Interviewer: What are the two sequences?

Designer: The target is a Caenorhabditis glutathione transferase: MTKYRLHYFNARGYAEASRAMFHMAGVEFEDVRYEIDDWIKEENTLKNEMPFGQMPVLEVDGEKIPQSVAIARFVANQLGFAGQTPVEKAWADAFTDLYKDFLIDMKPWAMIAFGYPGAAGDRDELKKTSLDPAKEKYFKLLSKRLEKSKSGFLLDSGISFPDLFFFETTTSLIELEKGFLGTDFPVVNAYFKRIAEHPKLKPYLETRPYSSK

The starting binder is a nanobody: EVQLQASGGGFVQPGGSLRLSCAASGYDVSLWTNGWFRQAPGKEREFVSAISSSPDGRTYYADSVKGRFTISRDNSKNTVYLQMNSLRAEDTATYYCAPIVIDLFGGSSDPYFYWGQGTQVTVSS

Predicted complex (target, then binder):
Amino acid sequence: MTKYRLHYFNARGYAEASRAMFHMAGVEFEDVRYEIDDWIKEENTLKNEMPFGQMPVLEVDGEKIPQSVAIARFVANQLGFAGQTPVEKAWADAFTDLYKDFLIDMKPWAMIAFGYPGAAGDRDELKKTSLDPAKEKYFKLLSKRLEKSKSGFLLDSGISFPDLFFFETTTSLIELEKGFLGTDFPVVNAYFKRIAEHPKLKPYLETRPYSSK
Amino acid sequence: EVQLQASGGGFVQPGGSLRLSCAASGYDVSLWTNGWFRQAPGKEREFVSAISSSPDGRTYYADSVKGRFTISRDNSKNTVYLQMNSLRAEDTATYYCAPIVIDLFGGSSDPYFYWGQGTQVTVSS
């Protein structure tokens, strides 16, 4: 039996999609969560044990895999959440890259909304110049794909790791900005509800530790 | 704009006490882990203590100061404190406060800090 240990901060962040997939598949893993000050206090010990000196890291029978998207892709391929054909797997990667582009575009607003020290600018102005344009651009692209989807998810074969990345980030945005979803993208709103109600995911969402991030 | 003003340093005899204050502006101390750090001449800056943003307000201490130093905060004043008791010569350093931040949107696990001016603590007989 393969032994999985996932190392990350005590936050949803970049590890949550992988955590969700383990739970959705009913596959046992050790969910190792560090407080930020534990990481700082143990920096030379913990950092030196991580391949790129960063988290998250997934151990697979002792082999350490770094980088959040690489981890999620590996887990998704092992557990059946990465699409079925080589072309479909390439599309899973493309949607995950699109998700990363969405994060970059909305980040100036997100830094202010989370109250990060040193974040600069006005929240309402950054909503207009960062968040709203990012939502418009990327939810329009999601809508176009979802209107053609046979599964109601980004891949025709069913739910996959890019769905979970978009879902987790949108969950955080809803918490930070009341009314974030609005009514302009009803196909995307229905999509996020479909993920939240997915029978393999819903039990985990109802029992997972609360985190604002 | 983040500003951090550490104060309360001075000269004290071994076994004495000092209380450091760190008034912060430009962020909410209650939402972030805040730490005290110190740097002695010719040495690297080292961790002293931290107070977590978690609801339980957990506190953390370097082994060299456990039992002698107490970190606390007053959220209404946006201020973090370090009560230093049973001071020793090796506690002599410039003391700095900073939020301890991991940018979870950037994907880096490297903490970043916003350093203000420190306050000098000198423990000498």

Interviewer: Where do they meet?

Designer: The binder's CDR3 loop runs past target F9, Y14, W39 and Q54, reaching K107 and Y116. CDR1 rests against the target's G115 to P117 loop, and CDR2 sits by target E35. Numbering is sequential along each chain, with no antibody scheme. Every structure and binding effect here is computed, and none is measured.

Interviewer: The first round makes V101N, L104M and G107M in CDR3. What happens?

Designer: It is predicted to bind far worse than the start, with no reliable pose. Binder V101 and L104 originally both contact target Y116, while G107 only grazes the surface. Lost greasy contact or crowding at the glycine could be responsible, but the swaps can't be separated.

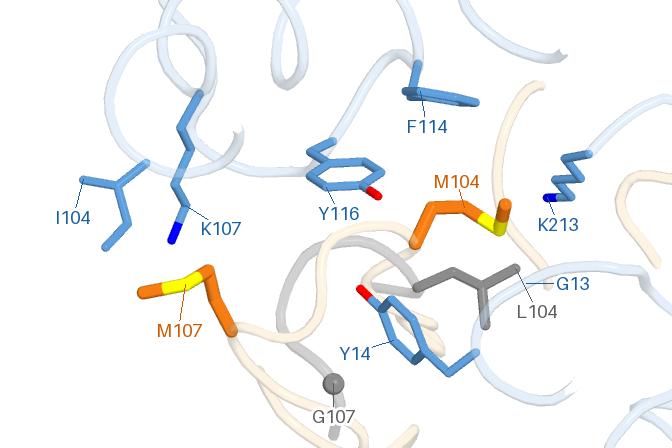
L104M and G107M near target Y14, Y116 and K213, with old side chains gray, new ones orange and target residues blue. The close-ups each come from a single predicted structure, whose polar contacts are dashed; the text counts only contacts that most of the models share.

Interviewer: How about W32Y in CDR1 with I102L in CDR3?

Designer: The pair scores far below the start, and the binder can't be placed with confidence. Binder W32 normally lies against target G115, Y116, P117 and K213, and I102 against target F9 and I36. Both swaps look conservative, but shape may matter as much as chemical class.

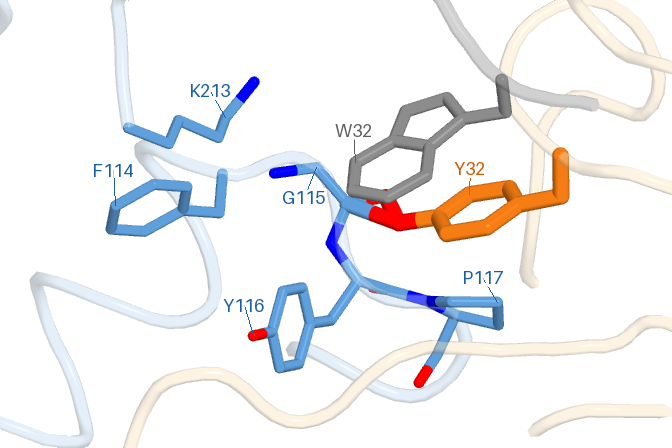
W32Y beside target G115, Y116, P117 and K213.

Interviewer: And S109A with P111L, both in CDR3?

Designer: The calculation disfavors them. Alanine lacks the hydroxyl that binder S109 uses to hydrogen-bond with target Q54 and M55, though it makes a backbone bond to M55. Leucine extends the proline's contact with target I40 to F9, I36 and W39. Elsewhere, binder D103 loses its salt bridge to target K107.

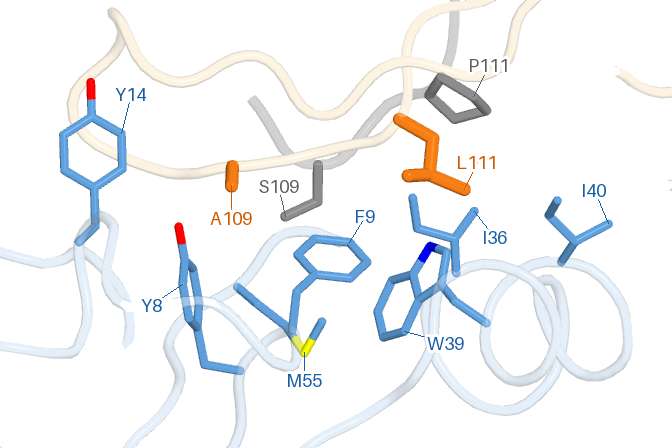
S109A and P111L among target F9, I36, W39, I40 and M55.

Interviewer: What comes of W32V, I102F and S109V?

Designer: Expect a much weaker binder, with no dependable pose. Valine is far smaller than the binder's tryptophan and can't make the serine's side-chain hydrogen bonds, while phenylalanine adds bulk beside target F9. Any of these might contribute.

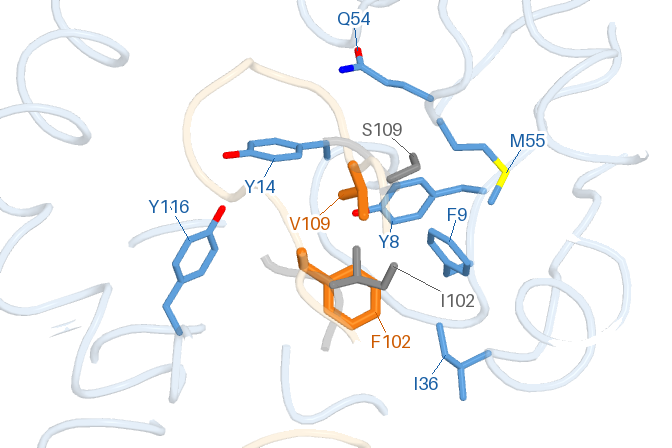
S109V and I102F near target F9, I36, Q54 and M55.

Interviewer: What if I102F is paired with R58K in CDR2?

Designer: That is predicted to bind more weakly. The lysine keeps the salt bridge to target E35, and the phenylalanine still meets target F9 and I36, adding a backbone bond to Y116. However, binder S109 loses backbone bonds to target W39 and Q54, so the cost may fall further along the loop.

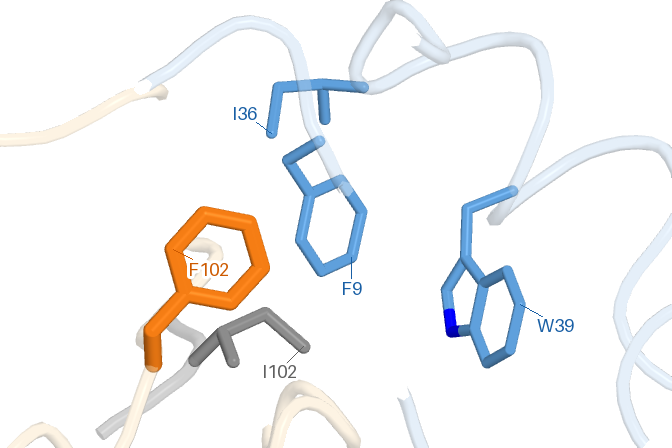
I102F beside target F9, I36 and W39.

Interviewer: Next are D103F, L104F and D110N, all in CDR3.

Designer: They score below the start. The new rings find partners, binder F103 at target M111 and Y116, and F104 at target A11 and K213. But removing both aspartates removes salt bridges to target K107 and K47, and the new contacts apparently don't compensate.

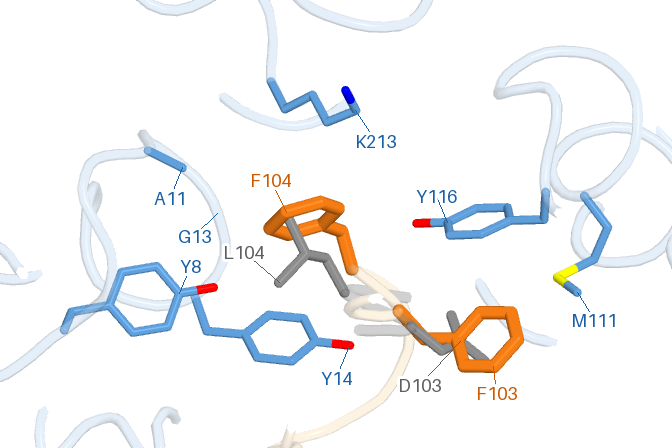
L104F and D103F near target A11, M111, Y116 and K213.

Interviewer: What does P111L do alone?

Designer: It is predicted to bind worse. The leucine trades target I40 for F9, I36 and W39, while binder D103 loses its hold on target K107 and M111. Proline restricts the backbone, so it may help shape the loop in a way leucine can't.

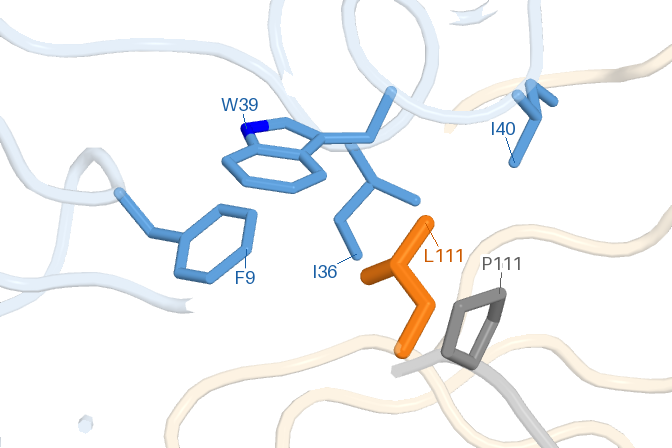
P111L among target F9, I36, W39 and I40.

Interviewer: And S109L alone?

Designer: This swap is disfavored by the calculation. Leucine touches target F9 and M55, but all the serine's hydrogen bonds vanish, as does binder D110's bond to target Q54. The spot seems poorly suited to a bulky, greasy side chain.

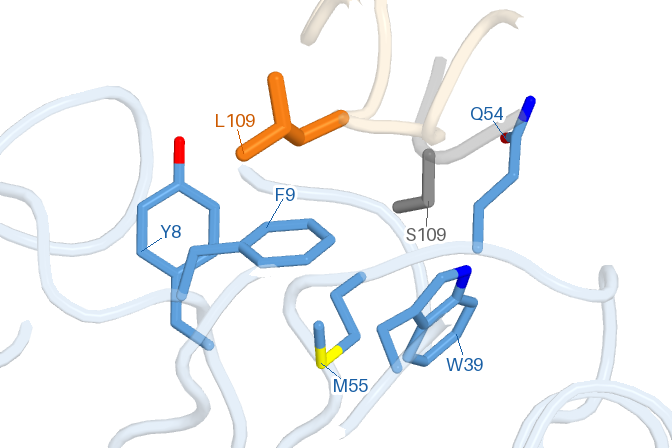
S109L near target F9, W39, Q54 and M55.

Interviewer: What about W32F together with F105P and G106N in CDR3?

Designer: The trio is predicted to bind far more weakly, and no convincing pose emerges. Binder F105 ordinarily rests on target K107, A110, F114 and Y116, with a backbone bond to Y14. Proline removes both the ring and the backbone NH, and replacing binder G106 limits flexibility next door. Either could hurt, as could the smaller ring at 32.

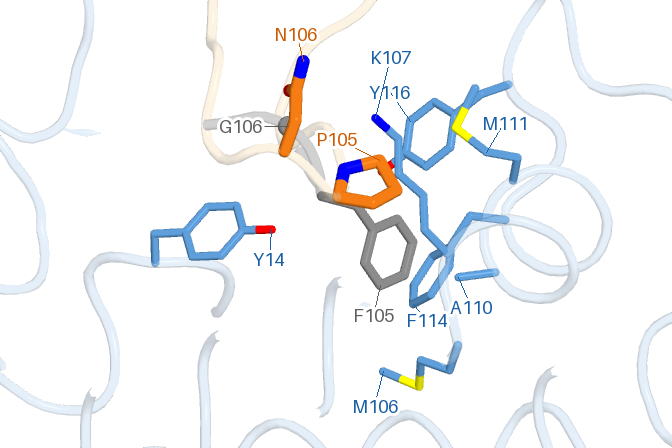
F105P and G106N near target Y14, K107, A110, F114 and Y116.

Interviewer: How does W32N fare by itself?

Designer: It scores below the start. Asparagine keeps the hydrogen bond to target G115's backbone and adds one to K213, but loses the tryptophan's packing, including against target Y116 and P117. That suggests the broad ring supplies something hydrogen bonds don't replace.

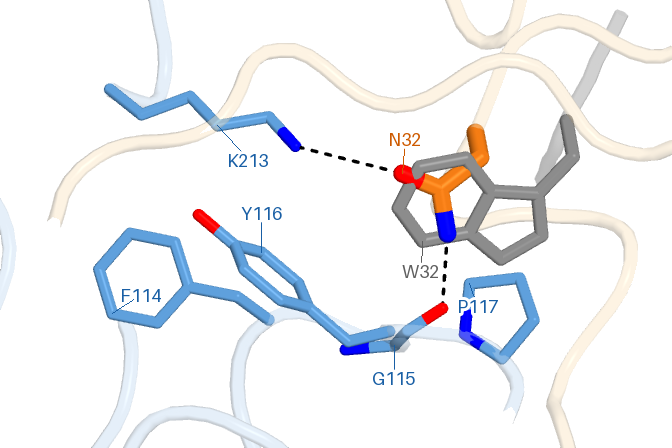
W32N beside target G115, Y116, P117 and K213.

Interviewer: And W32D with S108T in CDR3?

Designer: The calculation strongly disfavors them and gives no trustworthy pose, so the start remains the running best. Aspartate lacks the ring, and its side chain can't donate a hydrogen bond to target G115. Threonine adds a branch where binder S108 bonds to target Q54. Their shares are unresolved.

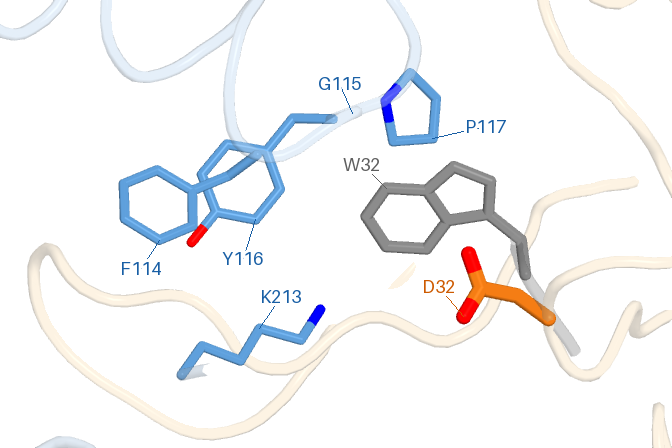
W32D beside target G115, Y116, P117 and K213.

Interviewer: What happens with I102Y and D110W in CDR3?

Designer: This design is predicted to bind more tightly and becomes the running best. Binder Y102 keeps target F9, exchanges I36 for K213 and makes a backbone bond to Y116. Binder W110 gives up a salt bridge and a hydrogen bond to lie against target L46, K47, Q54 and M55, whose side chains offer a ring plenty of carbon surface. The pose shifts, and binder W32 now bonds to target F114's backbone. Added packing plausibly explains the gain, though neither swap is isolated. Binder D103's salt bridge goes too, so it seems dispensable in this pose.

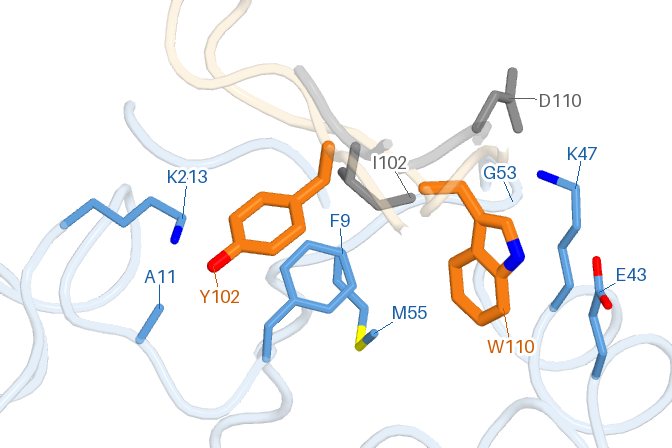
D110W and I102Y near target F9, K47, M55 and K213.

Interviewer: From there, what do Y102E, F105W and Y112H do in CDR3?

Designer: They score below the running best. Glutamate keeps the backbone bond to target Y116 but loses the packing on F9 and K213. Tryptophan reaches target L103, M106 and T169, yet gives up the bond to Y14. Binder residue 112, already peripheral, has no lasting contact as histidine. The losses at 102 and 105 are both plausible causes.

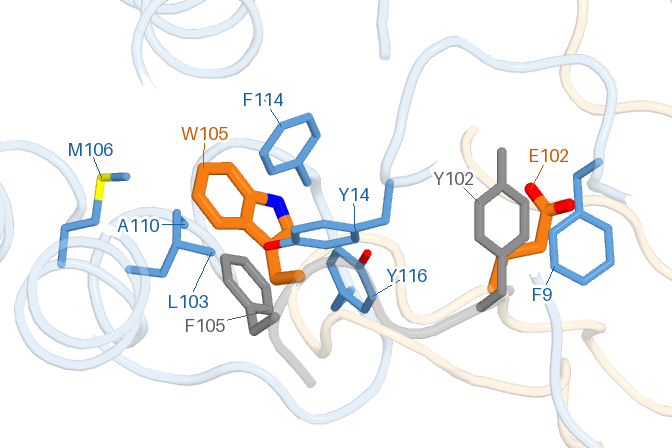
F105W and Y102E near target F9, Y14, L103, M106 and Y116.

Interviewer: And F105V on its own?

Designer: It is expected to be a much weaker binder. Valine retains the backbone bond to target Y14, still touches K107 and A110, and picks up F114, but misses M111 and Y116. Binder G107 also loses its bond to target S68. Valine probably leaves too much of the ring's space empty.

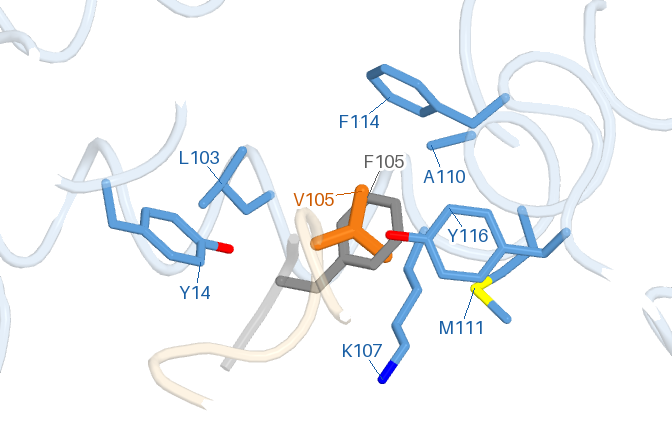
F105V among target Y14, K107, A110, M111, F114 and Y116.

Interviewer: What about D28T in CDR1?

Designer: The calculation favors it, so it joins the running best. The aspartate only brushes target G115, whereas the threonine residue bonds to it backbone to backbone, although binder Y27 loses its contact there. A neutral side chain may let the two loops settle together more easily.

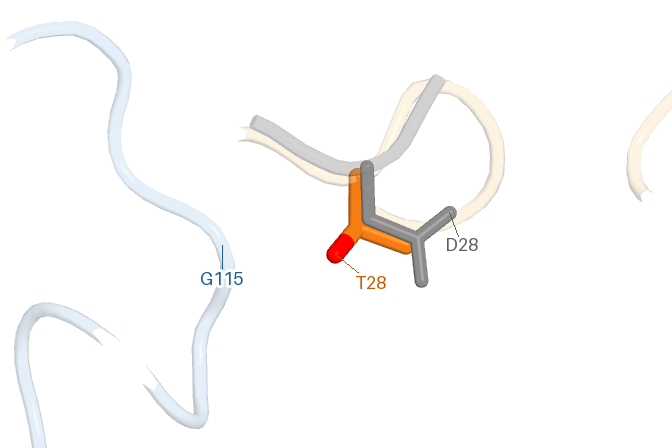
D28T beside target G115.

Interviewer: Then Y27R and T33S in CDR1, with S109A?

Designer: Together they are predicted to bind better, and all three carry forward. Arginine gives up the tyrosine's packing on target Y116 and P117 and makes little contact itself. Binder T28, however, now rests on target P117 and bonds to G115 through its side chain, and binder V2 gains a backbone bond to target G118. Binder S33 keeps target I36. In this pose binder S109 already holds target M55 through its backbone alone, which alanine preserves. That may explain why S109A is tolerated here, but no single swap can take credit.

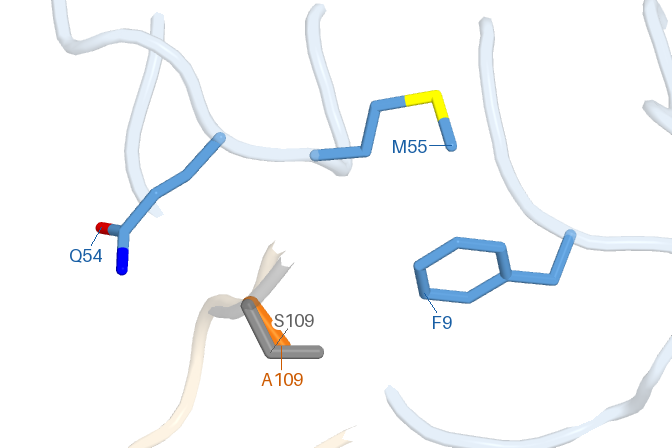
S109A near target F9, Q54 and M55.

Interviewer: How do S54R in CDR2 and S108E and Y114G in CDR3 fare?

Designer: They score far below the running best, without a credible pose. Binder S54 has little contact to lose, but S108 hydrogen-bonds to target Q67 and S68, where a long, charged glutamate may not fit. Glycine also erases binder Y114's packing on target P117 and G118. The cause remains uncertain.

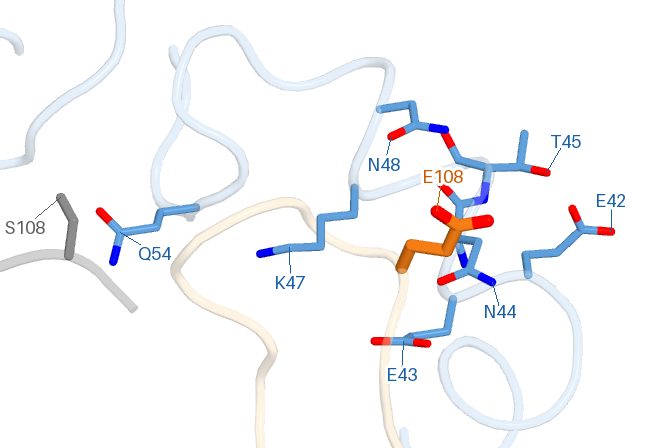
S108E laid onto the earlier design's pose, near target E43, K47 and Q54.

Interviewer: Which design is best overall?

Designer: The one carrying Y27R, D28T, T33S, I102Y, S109A and D110W. It is predicted to bind far better than the start, with a confidently modelled interface: EVQLQASGGGFVQPGGSLRLSCAASGRTVSLWSNGWFRQAPGKEREFVSAISSSPDGRTYYADSVKGRFTISRDNSKNTVYLQMNSLRAEDTATYYCAPIVYDLFGGSAWPYFYWGQGTQVTVSS

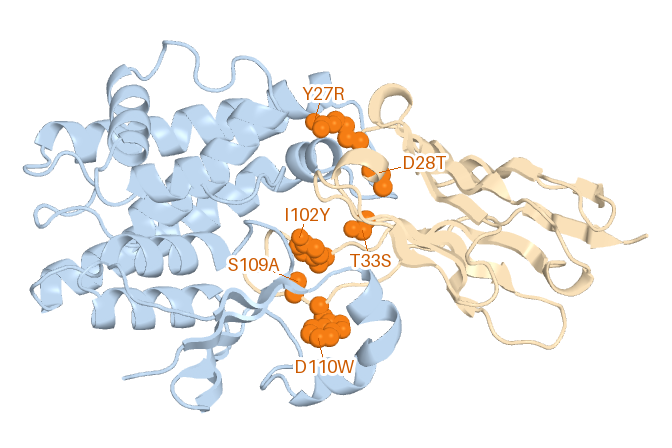
The whole final complex, with the target pale blue, the binder pale orange and side chains that differ from the start as orange spheres.

Interviewer: So what does this target want from a binder?

Designer: The predictions favor aromatic side chains at well-packed positions. Binder F105, against target K107, A110, M111 and Y116, and W32, against target Y116 and K213, have the clearest support from single swaps. Y102 by target F9 and W110 by target L46, K47 and M55 are favored as a pair.

Between those anchors, they favor proline at binder 111, small residues at 108 and 109, and backbone bonds to target Y14, M55 and Y116. At binder 28, threonine is preferred to aspartate beside target G115.

They argue against shrinking the rings at binder 32 and 105 or putting leucine at 109 or 111. Nor do they reward extra contacts automatically, since a larger side chain can touch more of the target while loosening the rest of the loop.